How does an antibody grip a surface where small alanines, greasy isoleucines and charged side chains sit close together? That is the problem posed by this site on HypA, a hydrogenase maturation nickel metallochaperone from Bacillota. It spans a helix, the loop that follows and a nearby strand, and any polar group buried there needs a partner to replace the water it loses.

The target sequence, possibly one domain of the protein: MHEGAVCTEIIDIVSRAAAANDIRKVDEIILSVGPYSCLNPGQLNFYFEVAREGTCMAQASILVERDEALTGVSQMYIREIRGE

The starting antibody Fv: VH: EVQLVESGGGLVQPGRSLRLSCTTSGFTFSDKPMSWFRQAPGKGLEWVGFIGSKYFSYTAEYAAFVKGRFTISRDDSRSIAYLQMTSLKPEDTAVYYCSRRDKDEDYKDYWGQGTLVTVSS VL: DILMTQTPLSLSVTPGQPASISCKSSQSVQRIGLPNKFYWYLQKPGQSPQLLIYEVSNRTSGVPERFSGSGSGTDFTLKIRRVEAEDVGVYYCMQLVLTPFTFGQGTKVEIK

Predicted structure:
Amino acid sequence: MHEGAVCTEIIDIVSRAAAANDIRKVDEIILSVGPYSCLNPGQLNFYFEVAREGTCMAQASILVERDEALTGVSQMYIREIRGE
Amino acid sequence: EVQLVESGGGLVQPGRSLRLSCTTSGFTFSDKPMSWFRQAPGKGLEWVGFIGSKYFSYTAEYAAFVKGRFTISRDDSRSIAYLQMTSLKPEDTAVYYCSRRDKDEDYKDYWGQGTLVTVSS
Amino acid sequence: DILMTQTPLSLSVTPGQPASISCKSSQSVQRIGLPNKFYWYLQKPGQSPQLLIYEVSNRTSGVPERFSGSGSGTDFTLKIRRVEAEDVGVYYCMQLVLTPFTFGQGTKVEIK
Repeated sequence: MHEGAVCTEIIDIVSRAAAANDIRKVDEIILSVGPYSCLNPGQLNFYFEVAREGTCMAQASILVERDEALTGVSQMYIREIRGE
Repeated sequence: EVQLVESGGGLVQPGRSLRLSCTTSGFTFSDKPMSWFRQAPGKGLEWVGFIGSKYFSYTAEYAAFVKGRFTISRDDSRSIAYLQMTSLKPEDTAVYYCSRRDKDEDYKDYWGQGTLVTVSS
Repeated sequence: DILMTQTPLSLSVTPGQPASISCKSSQSVQRIGLPNKFYWYLQKPGQSPQLLIYEVSNRTSGVPERFSGSGSGTDFTLKIRRVEAEDVGVYYCMQLVLTPFTFGQGTKVEIK
């Protein structure tokens, strides 16, 4: 699992959801991952801080939470987008 | 009161074009994304596409079956959304609805009453 | 595209009895997606569709408590604890997880 690739997918999904729902400023993105995920939140946010420029996410951060119900090692989903 | 009224439907020959309008009132149209849906007679609902607000540069997305033939646009000064249909096929025969979903709590959902498009010789 | 498959397609229920409608997606949305963007609509005879349940399990304002939604991953369920005459119509599931957004085929609920 590569944090840069995860970041790219998050940017794409959040951008499309924001357009569909008129979310103009995203404050937080809550990402749920499985208990055995190797995803590094620090590395993910490192990529995100560069990639978010010029988007509605420019001032957002990604919060990573563990969800015991996710059984696949690479399973994840965006639980919540907080914004205005 | 929020109102959405679709118009522009009718009988049209295959291969021809038709533009549908969704005239709205009772809310700040420029702040809202707008969606189009359709329902063939006796069949289920299908999402056609949406168009975002000016903030998102009016970005639009479409269902696979209509992409390339249909274009969604809007005129914020008149509070009207449009569905431009080209290269119409008999399978495009349906009642077309415009819809607005509120992103706020409880997700209020507003639909017009629909306009029938019949594509036939 | 994510295909949504509803089961059953038709349901005939004695008033006061429970009803259950299943909706299954053709793709897992668990890698990355917005799995809570799952909706149930009701289209009563002669009416435009109306949103019944938003984000898997939340009732829209005015929807009776006998309606409940649940599910995750690829499997979602709408339950009506005690079906009433006013509940007749066609129920649709819809996903707004990934474009293109898609509906299930619909489940026609009738009173027998």

HC and LC mark the antibody's heavy and light chains, and residues without a chain label belong to HypA. Numbering is sequential along each chain. Every structure and every change in binding described here is predicted by computer, not measured.

## Variant 1

Q: What does HC Asp31Gly/Pro33Ala/Tyr55Phe do to the starting design?

A: Computed binding goes up, and all three mutations are kept. In CDR-H1, HC Pro33 rests against Asp22, whereas alanine packs against Ala20 and hydrogen-bonds to Asp22 through its backbone. Proline has no backbone NH, so freeing that donor may help, though the mutations are not tested separately. HC Phe55 stays against Arg24 without the tyrosine's hydrogen bond, and HC position 31 remains peripheral.

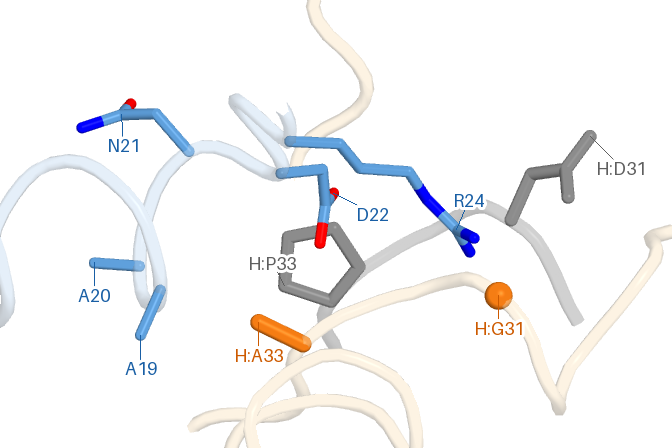
HC Asp31Gly/Pro33Ala near Ala20, Asp22 and Arg24, with old side chains gray, new ones orange and target residues blue. Dashes in these pictures mark polar contacts in a single prediction; the text follows the consensus of the predictions, so the two can differ.

## Variant 2

Q: Does HC Lys32Asn, also in CDR-H1, make a difference?

A: It is predicted to bind worse. The lysine only grazes Asp22, and the variant cannot be placed reliably. Losing a positive charge near that carboxylate is a possible cause.

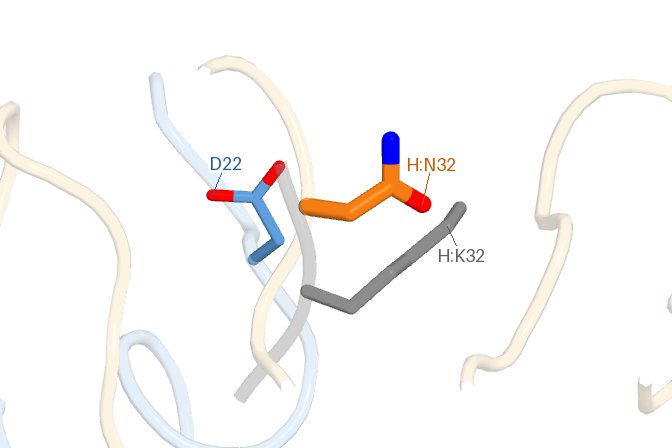
HC Lys32Asn beside Asp22.

## Variant 3

Q: What comes of swapping isomers with LC Ile32Leu?

A: The modelled interaction gets stronger, and the leucine stays. This CDR-L1 residue still lies against Glu9, Ile13 and Met76, but trades contact with Ile78 for a backbone-to-backbone hydrogen bond with Met76. Moving the side-chain branch away from the backbone may let the loop settle against the target's strand.

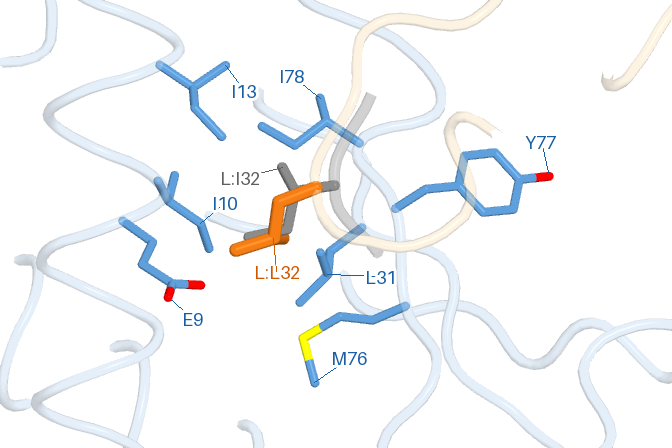
LC Ile32Leu among Glu9, Ile13, Met76 and Ile78.

## Variant 4

Q: How does HC Phe50Thr fare with LC Arg31Tyr/Gly33Ile?

A: Computed binding drops sharply. Beforehand, HC Phe50 covers Ala19 and Ala20, LC Arg31 forms a salt bridge with Glu9, and LC Gly33 pairs its backbone with Ile78. All are put at risk, but with no dependable structure the blame cannot be divided.

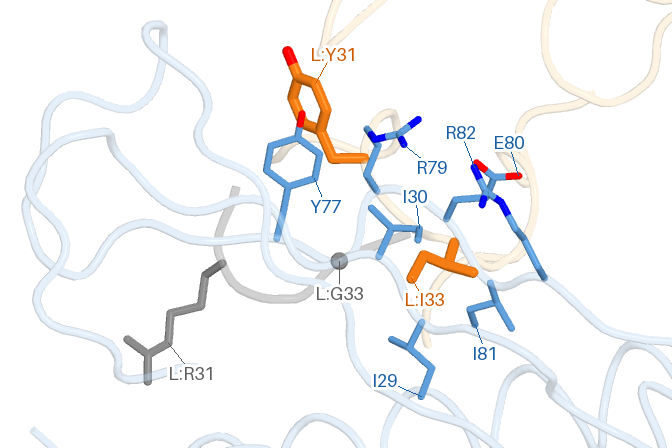
LC Arg31Tyr/Gly33Ile overlaid on the earlier pose, with Tyr77, Arg79 and Ile81.

## Variant 5

Q: What happens when HC Gly52Phe adds a ring to CDR-H2?

A: It is predicted to destabilize the complex greatly. The glycine just brushes Ala19, and a phenyl ring probably needs more room than the helix leaves. No trustworthy pose confirms this.

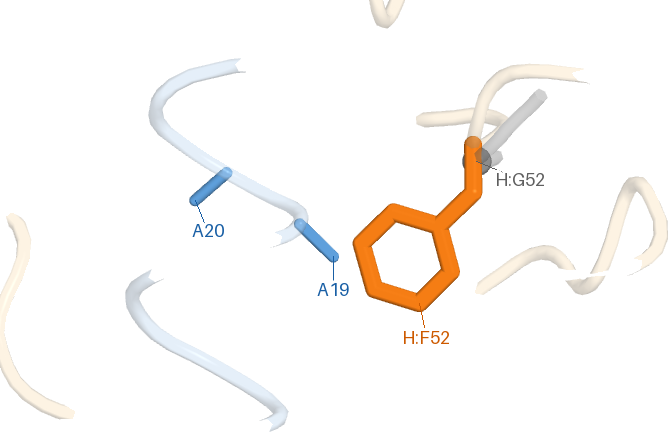
HC Gly52Phe next to Ala19 and Ala20.

## Variant 6

Q: And a ring in CDR-H3, from HC Arg101Phe?

A: The variant is predicted to bind far worse. Arginine lightly touches Asn21 and Asp22, and phenylalanine only Asn21. Such faint contacts do not explain so large a loss, though the charge may attract Asp22 or support the loop's shape.

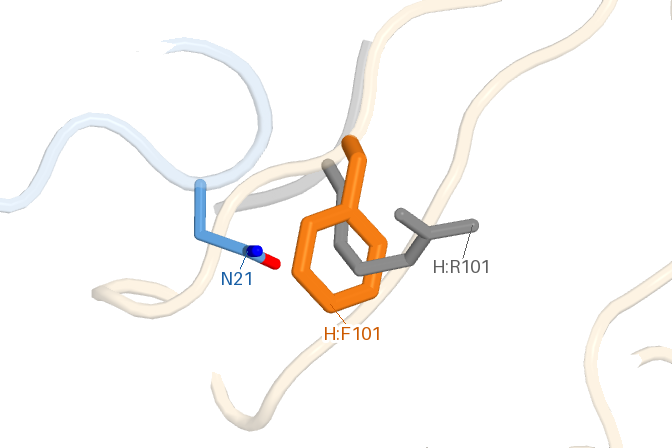
HC Arg101Phe beside Asn21.

## Variant 7

Q: What is the effect of HC Ala33Leu/Arg101Ile/Lys103Arg?

A: The modelled interaction gets much weaker, and its geometry is uncertain. HC Ala33 already touches Ala20, so leucine may crowd it. The variant also removes the charge of HC Arg101 again and replaces HC Lys103, which leans on Ile23.

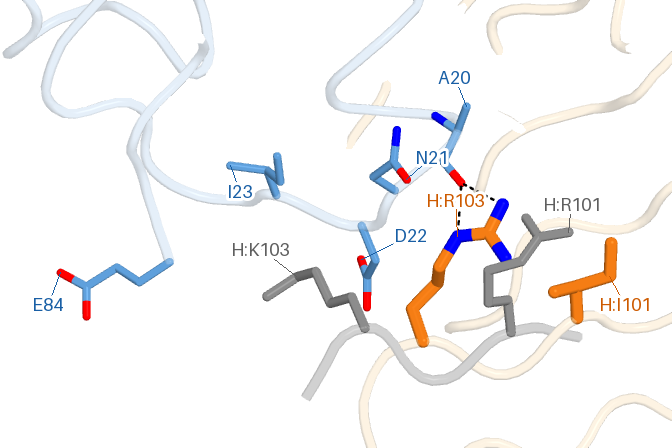
HC Arg101Ile/Lys103Arg around Asn21, Asp22 and Ile23.

## Variant 8

Q: Where does HC Phe50Leu/Phe56Tyr with LC Val29Glu lead?

A: Computed binding goes down a long way. HC Leu50 keeps Ala20 but loses Ala19. HC Tyr56 gains a hydrogen bond to the Ile23 backbone while giving up Asp22 and Cys56, and HC Lys103 comes off Ile23. The new bond may not repay the lost packing. LC position 29 makes no consistent target contact either way.

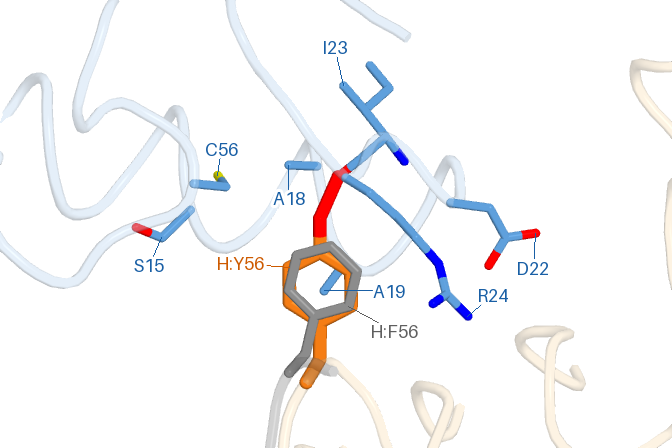
HC Phe56Tyr with Ala18, Ala19, Asp22, Ile23 and Cys56.

## Variant 9

Q: How does CDR-L1 respond to LC Pro35Lys?

A: The mutation is predicted to stabilize the complex, and it is carried forward. Lysine retains the proline's contacts with Tyr77 and Arg79, adding a salt bridge to Asp67 and a backbone hydrogen bond with Ile78, although LC Leu34 loses Ile81. As in variant 1, replacing proline frees a backbone NH, which plausibly helps beside a strand.

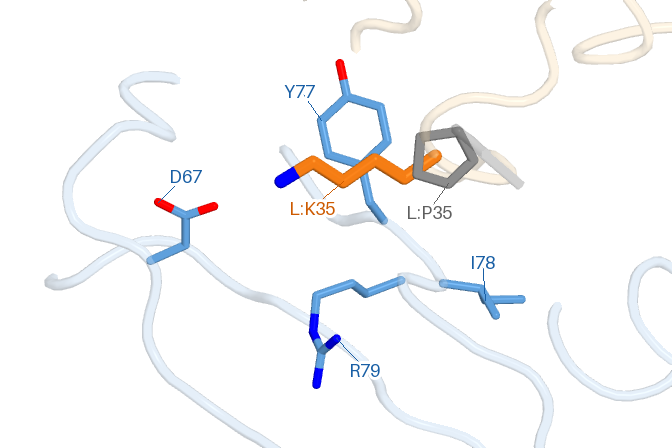
LC Pro35Lys near Asp67, Tyr77, Ile78 and Arg79.

## Variant 10

Q: What about HC Ala33Pro/Gly52Leu with LC Leu34Trp?

A: Predicted binding is far worse, with no reliable structure to inspect. Proline would remove the NH that probably bonds to Asp22, and leucine adds bulk beside Ala19. Tryptophan may be too large for the spot LC Leu34 fills against Ile13 and Ile78.

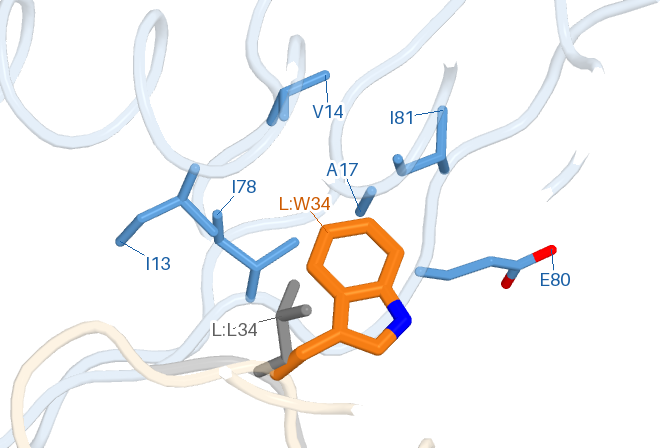
LC Leu34Trp among Ile13, Ala17, Ile78 and Ile81.

## Variant 11

Q: What follows from HC Phe55Leu with LC Leu32Lys/Gly33Ser?

A: Together they are predicted to destabilize the complex severely. LC Leu32 lies among Glu9, Ile10, Ile13, Met76 and Tyr77, a mostly nonpolar patch where a charge should be costly. Losing the HC Phe55 ring on Arg24, or disturbing the LC Gly33 bond to Ile78, could also matter. The new contacts are unresolved.

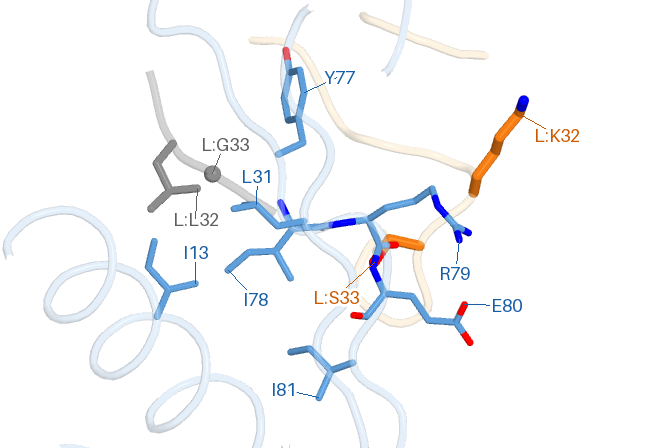
LC Leu32Lys/Gly33Ser overlaid on the earlier pose, with Ile13, Tyr77 and Ile78.

## Variant 12

Q: How does HC Gly52Leu/Thr59Leu with LC Leu32Gln compare?

A: The modelled interaction weakens greatly, and no convincing pose emerges. Both HC mutations enlarge residues that only skim Ala19, while glutamine brings a polar amide to the greasy patch around Ile13. Either crowding or polarity could be responsible.

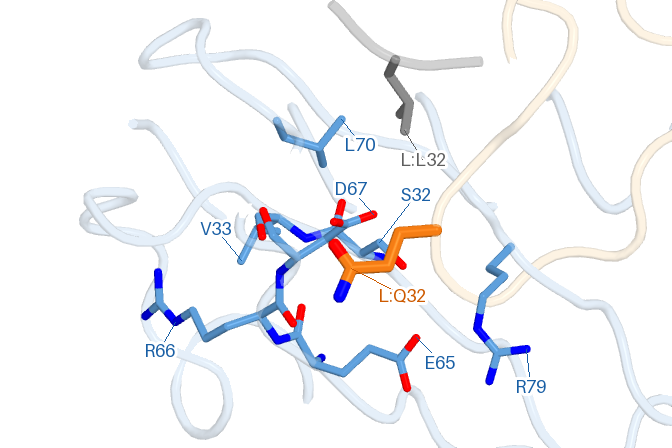
LC Leu32Gln overlaid on the earlier pose, with Asp67, Leu70 and Arg79.

## Variant 13

Q: What does HC Gly52Ala do alongside LC Gln30Ala/Gly33Tyr?

A: This variant is predicted to bind better and becomes the best design so far. HC Ala52 now packs against Ala19, suggesting that a methyl group fits the gap. LC Tyr33 adds contact with Tyr77 and keeps the backbone bond to Ile78, so glycine is not required there. LC Ala30 stays marginal, LC Arg31 picks up Ser74, and LC Lys35 loses its salt bridge to Asp67. The added packing probably helps, but no single mutation can claim the gain.

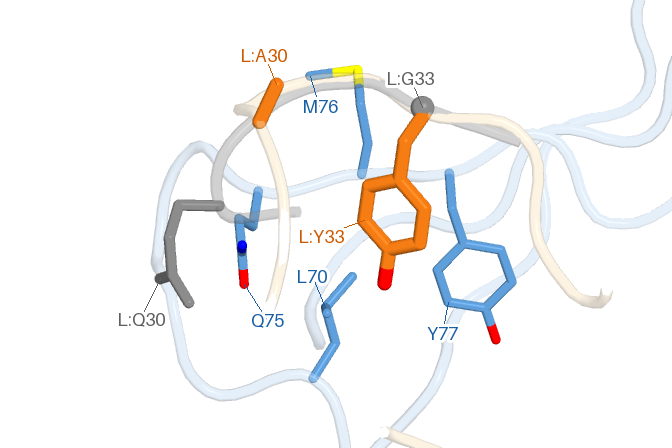
LC Gln30Ala/Gly33Tyr beside Gln75, Met76 and Tyr77.

## Variant 14

Q: What changes when HC Phe56Met trades a ring for a flexible chain?

A: Computed binding goes down. Methionine holds on to Ala18, Ala19 and Cys56 but not Asp22 or Arg24, and HC Tyr107 loses Asn21. A broad ring seems better able to span both the helix end and the residues beyond it.

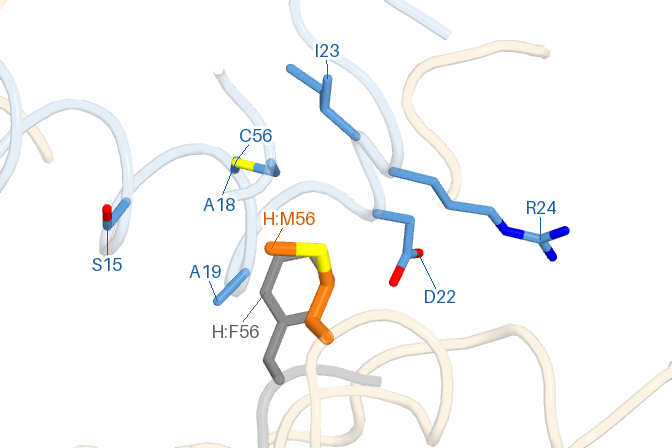
HC Phe56Met with Ala18, Ala19, Asp22, Arg24 and Cys56.

## Variant 15

Q: How does HC Phe50Asn/Phe56Arg with LC Arg31Lys turn out?

A: It is predicted to bind much worse, and the antibody shifts. HC Asn50 hardly reaches Ala20, and HC Arg56 bonds to the Ile23 backbone but leaves Ala18 and Cys56. Despite its charge, LC Lys31 loses the Glu9 salt bridge, along with the Met76 backbone bond. The bridge from HC Glu61 to Arg16 also breaks. New hydrogen bonds from HC Ser53 to Asp22 apparently cannot compensate.

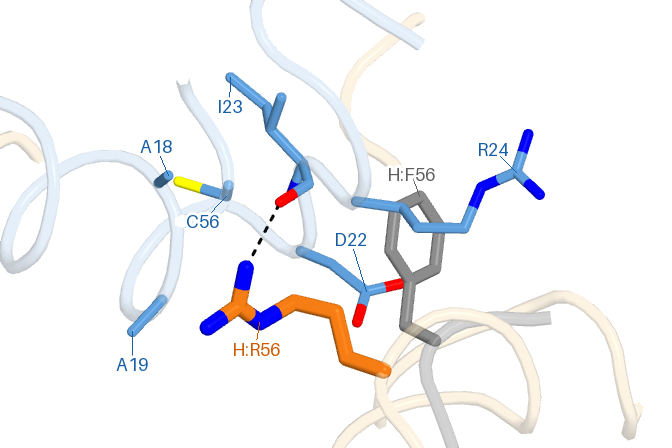
HC Phe56Arg near Ala19, Asp22 and Ile23, with the old binder overlaid on the new pose.

## Variant 16

Q: What results from HC Phe55Trp/Lys103Leu with LC Arg31Met?

A: The modelled interaction gets weaker. HC Trp55 meets Arg24 as before. HC Leu103 moves from Asp22 and Ile23 to Asn21, which HC Tyr107 releases. LC Met31 preserves the Met76 backbone bond but cannot form a salt bridge with Glu9. Removing positive charges near acidic residues is a plausible cost.

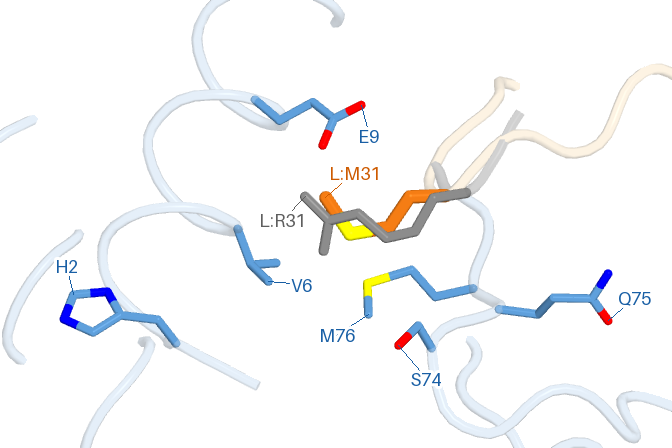
LC Arg31Met near Glu9, Ser74 and Met76.

## Variant 17

Q: What do HC Gly31Ile/Tyr107Leu and LC Leu32Lys do together?

A: Computed binding falls steeply. LC Lys32 merely skirts the patch that leucine fills, and neighboring LC Arg31 loses Glu9 and Ser74, again suggesting that charge is unwelcome at LC position 32. The heavy chain may share the blame: HC Leu107 leaves Asn21 and HC Phe56 loses Cys56, while HC Ile31 adds little.

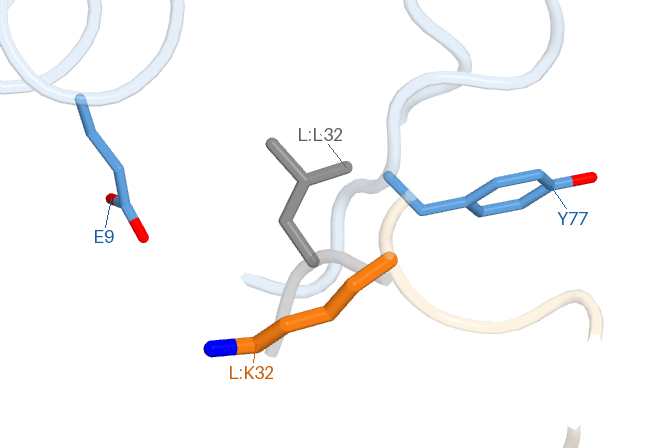
LC Leu32Lys with Glu9 and Tyr77, the old binder overlaid on the new pose.

## Variant 18

Q: What about HC Phe50Tyr/Ala52Leu with LC Leu34Tyr?

A: The combination is predicted to destabilize the complex greatly. Each mutation enlarges a residue already touching the target: HC Phe50 at Ala20, HC Ala52 at Ala19, and LC Leu34 at Ile13 and Ile78. Crowding is a reasonable guess, but the pose is too uncertain to show it.

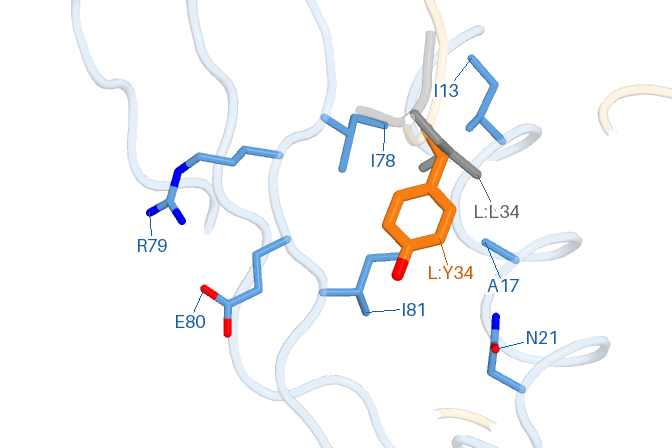
LC Leu34Tyr among Ile13, Ala17 and Ile78.

## What HypA wants from a binder

The best design overall is variant 13, which also carries the mutations of variants 1, 3 and 9. It is predicted to bind far better than the start, with a confidently modelled interface.

Its sequence: VH: EVQLVESGGGLVQPGRSLRLSCTTSGFTFSGKAMSWFRQAPGKGLEWVGFIASKFFSYTAEYAAFVKGRFTISRDDSRSIAYLQMTSLKPEDTAVYYCSRRDKDEDYKDYWGQGTLVTVSS VL: DILMTQTPLSLSVTPGQPASISCKSSQSVARLYLKNKFYWYLQKPGQSPQLLIYEVSNRTSGVPERFSGSGSGTDFTLKIRRVEAEDVGVYYCMQLVLTPFTFGQGTKVEIK

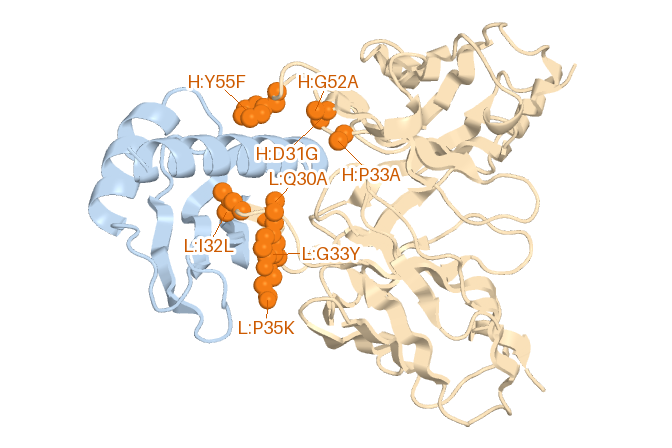
The whole final complex, with HypA pale blue, the antibody pale orange and side chains that differ from the start as orange spheres.

At the end of the helix, the predictions favor small side chains at HC Ala33 and HC Ala52, with flat nonpolar rings at HC Phe50, HC Phe55 and HC Phe56 covering the target's alanines and Arg24. HC Tyr107 adds contact with Asn21.

Along the strand, they favor a CDR-L1 whose backbone bonds to Met76 and Ile78, with aliphatic LC Leu32 and LC Leu34 against Ile13, and LC Tyr33 and LC Lys35 against Tyr77. Complementary charges appear useful too: LC Arg31 for Glu9, HC Glu61 for Arg16, and HC Lys32, HC Arg101 and HC Lys103 near Asp22.

The predictions disfavor proline at HC position 33 or LC position 35, bulky residues at HC position 52, polar ones at LC position 32, aromatics at LC position 34, and trading the packing of HC Phe56 for a hydrogen bond. Many of these preferences come from mutations made together, so they are less certain than those tested alone.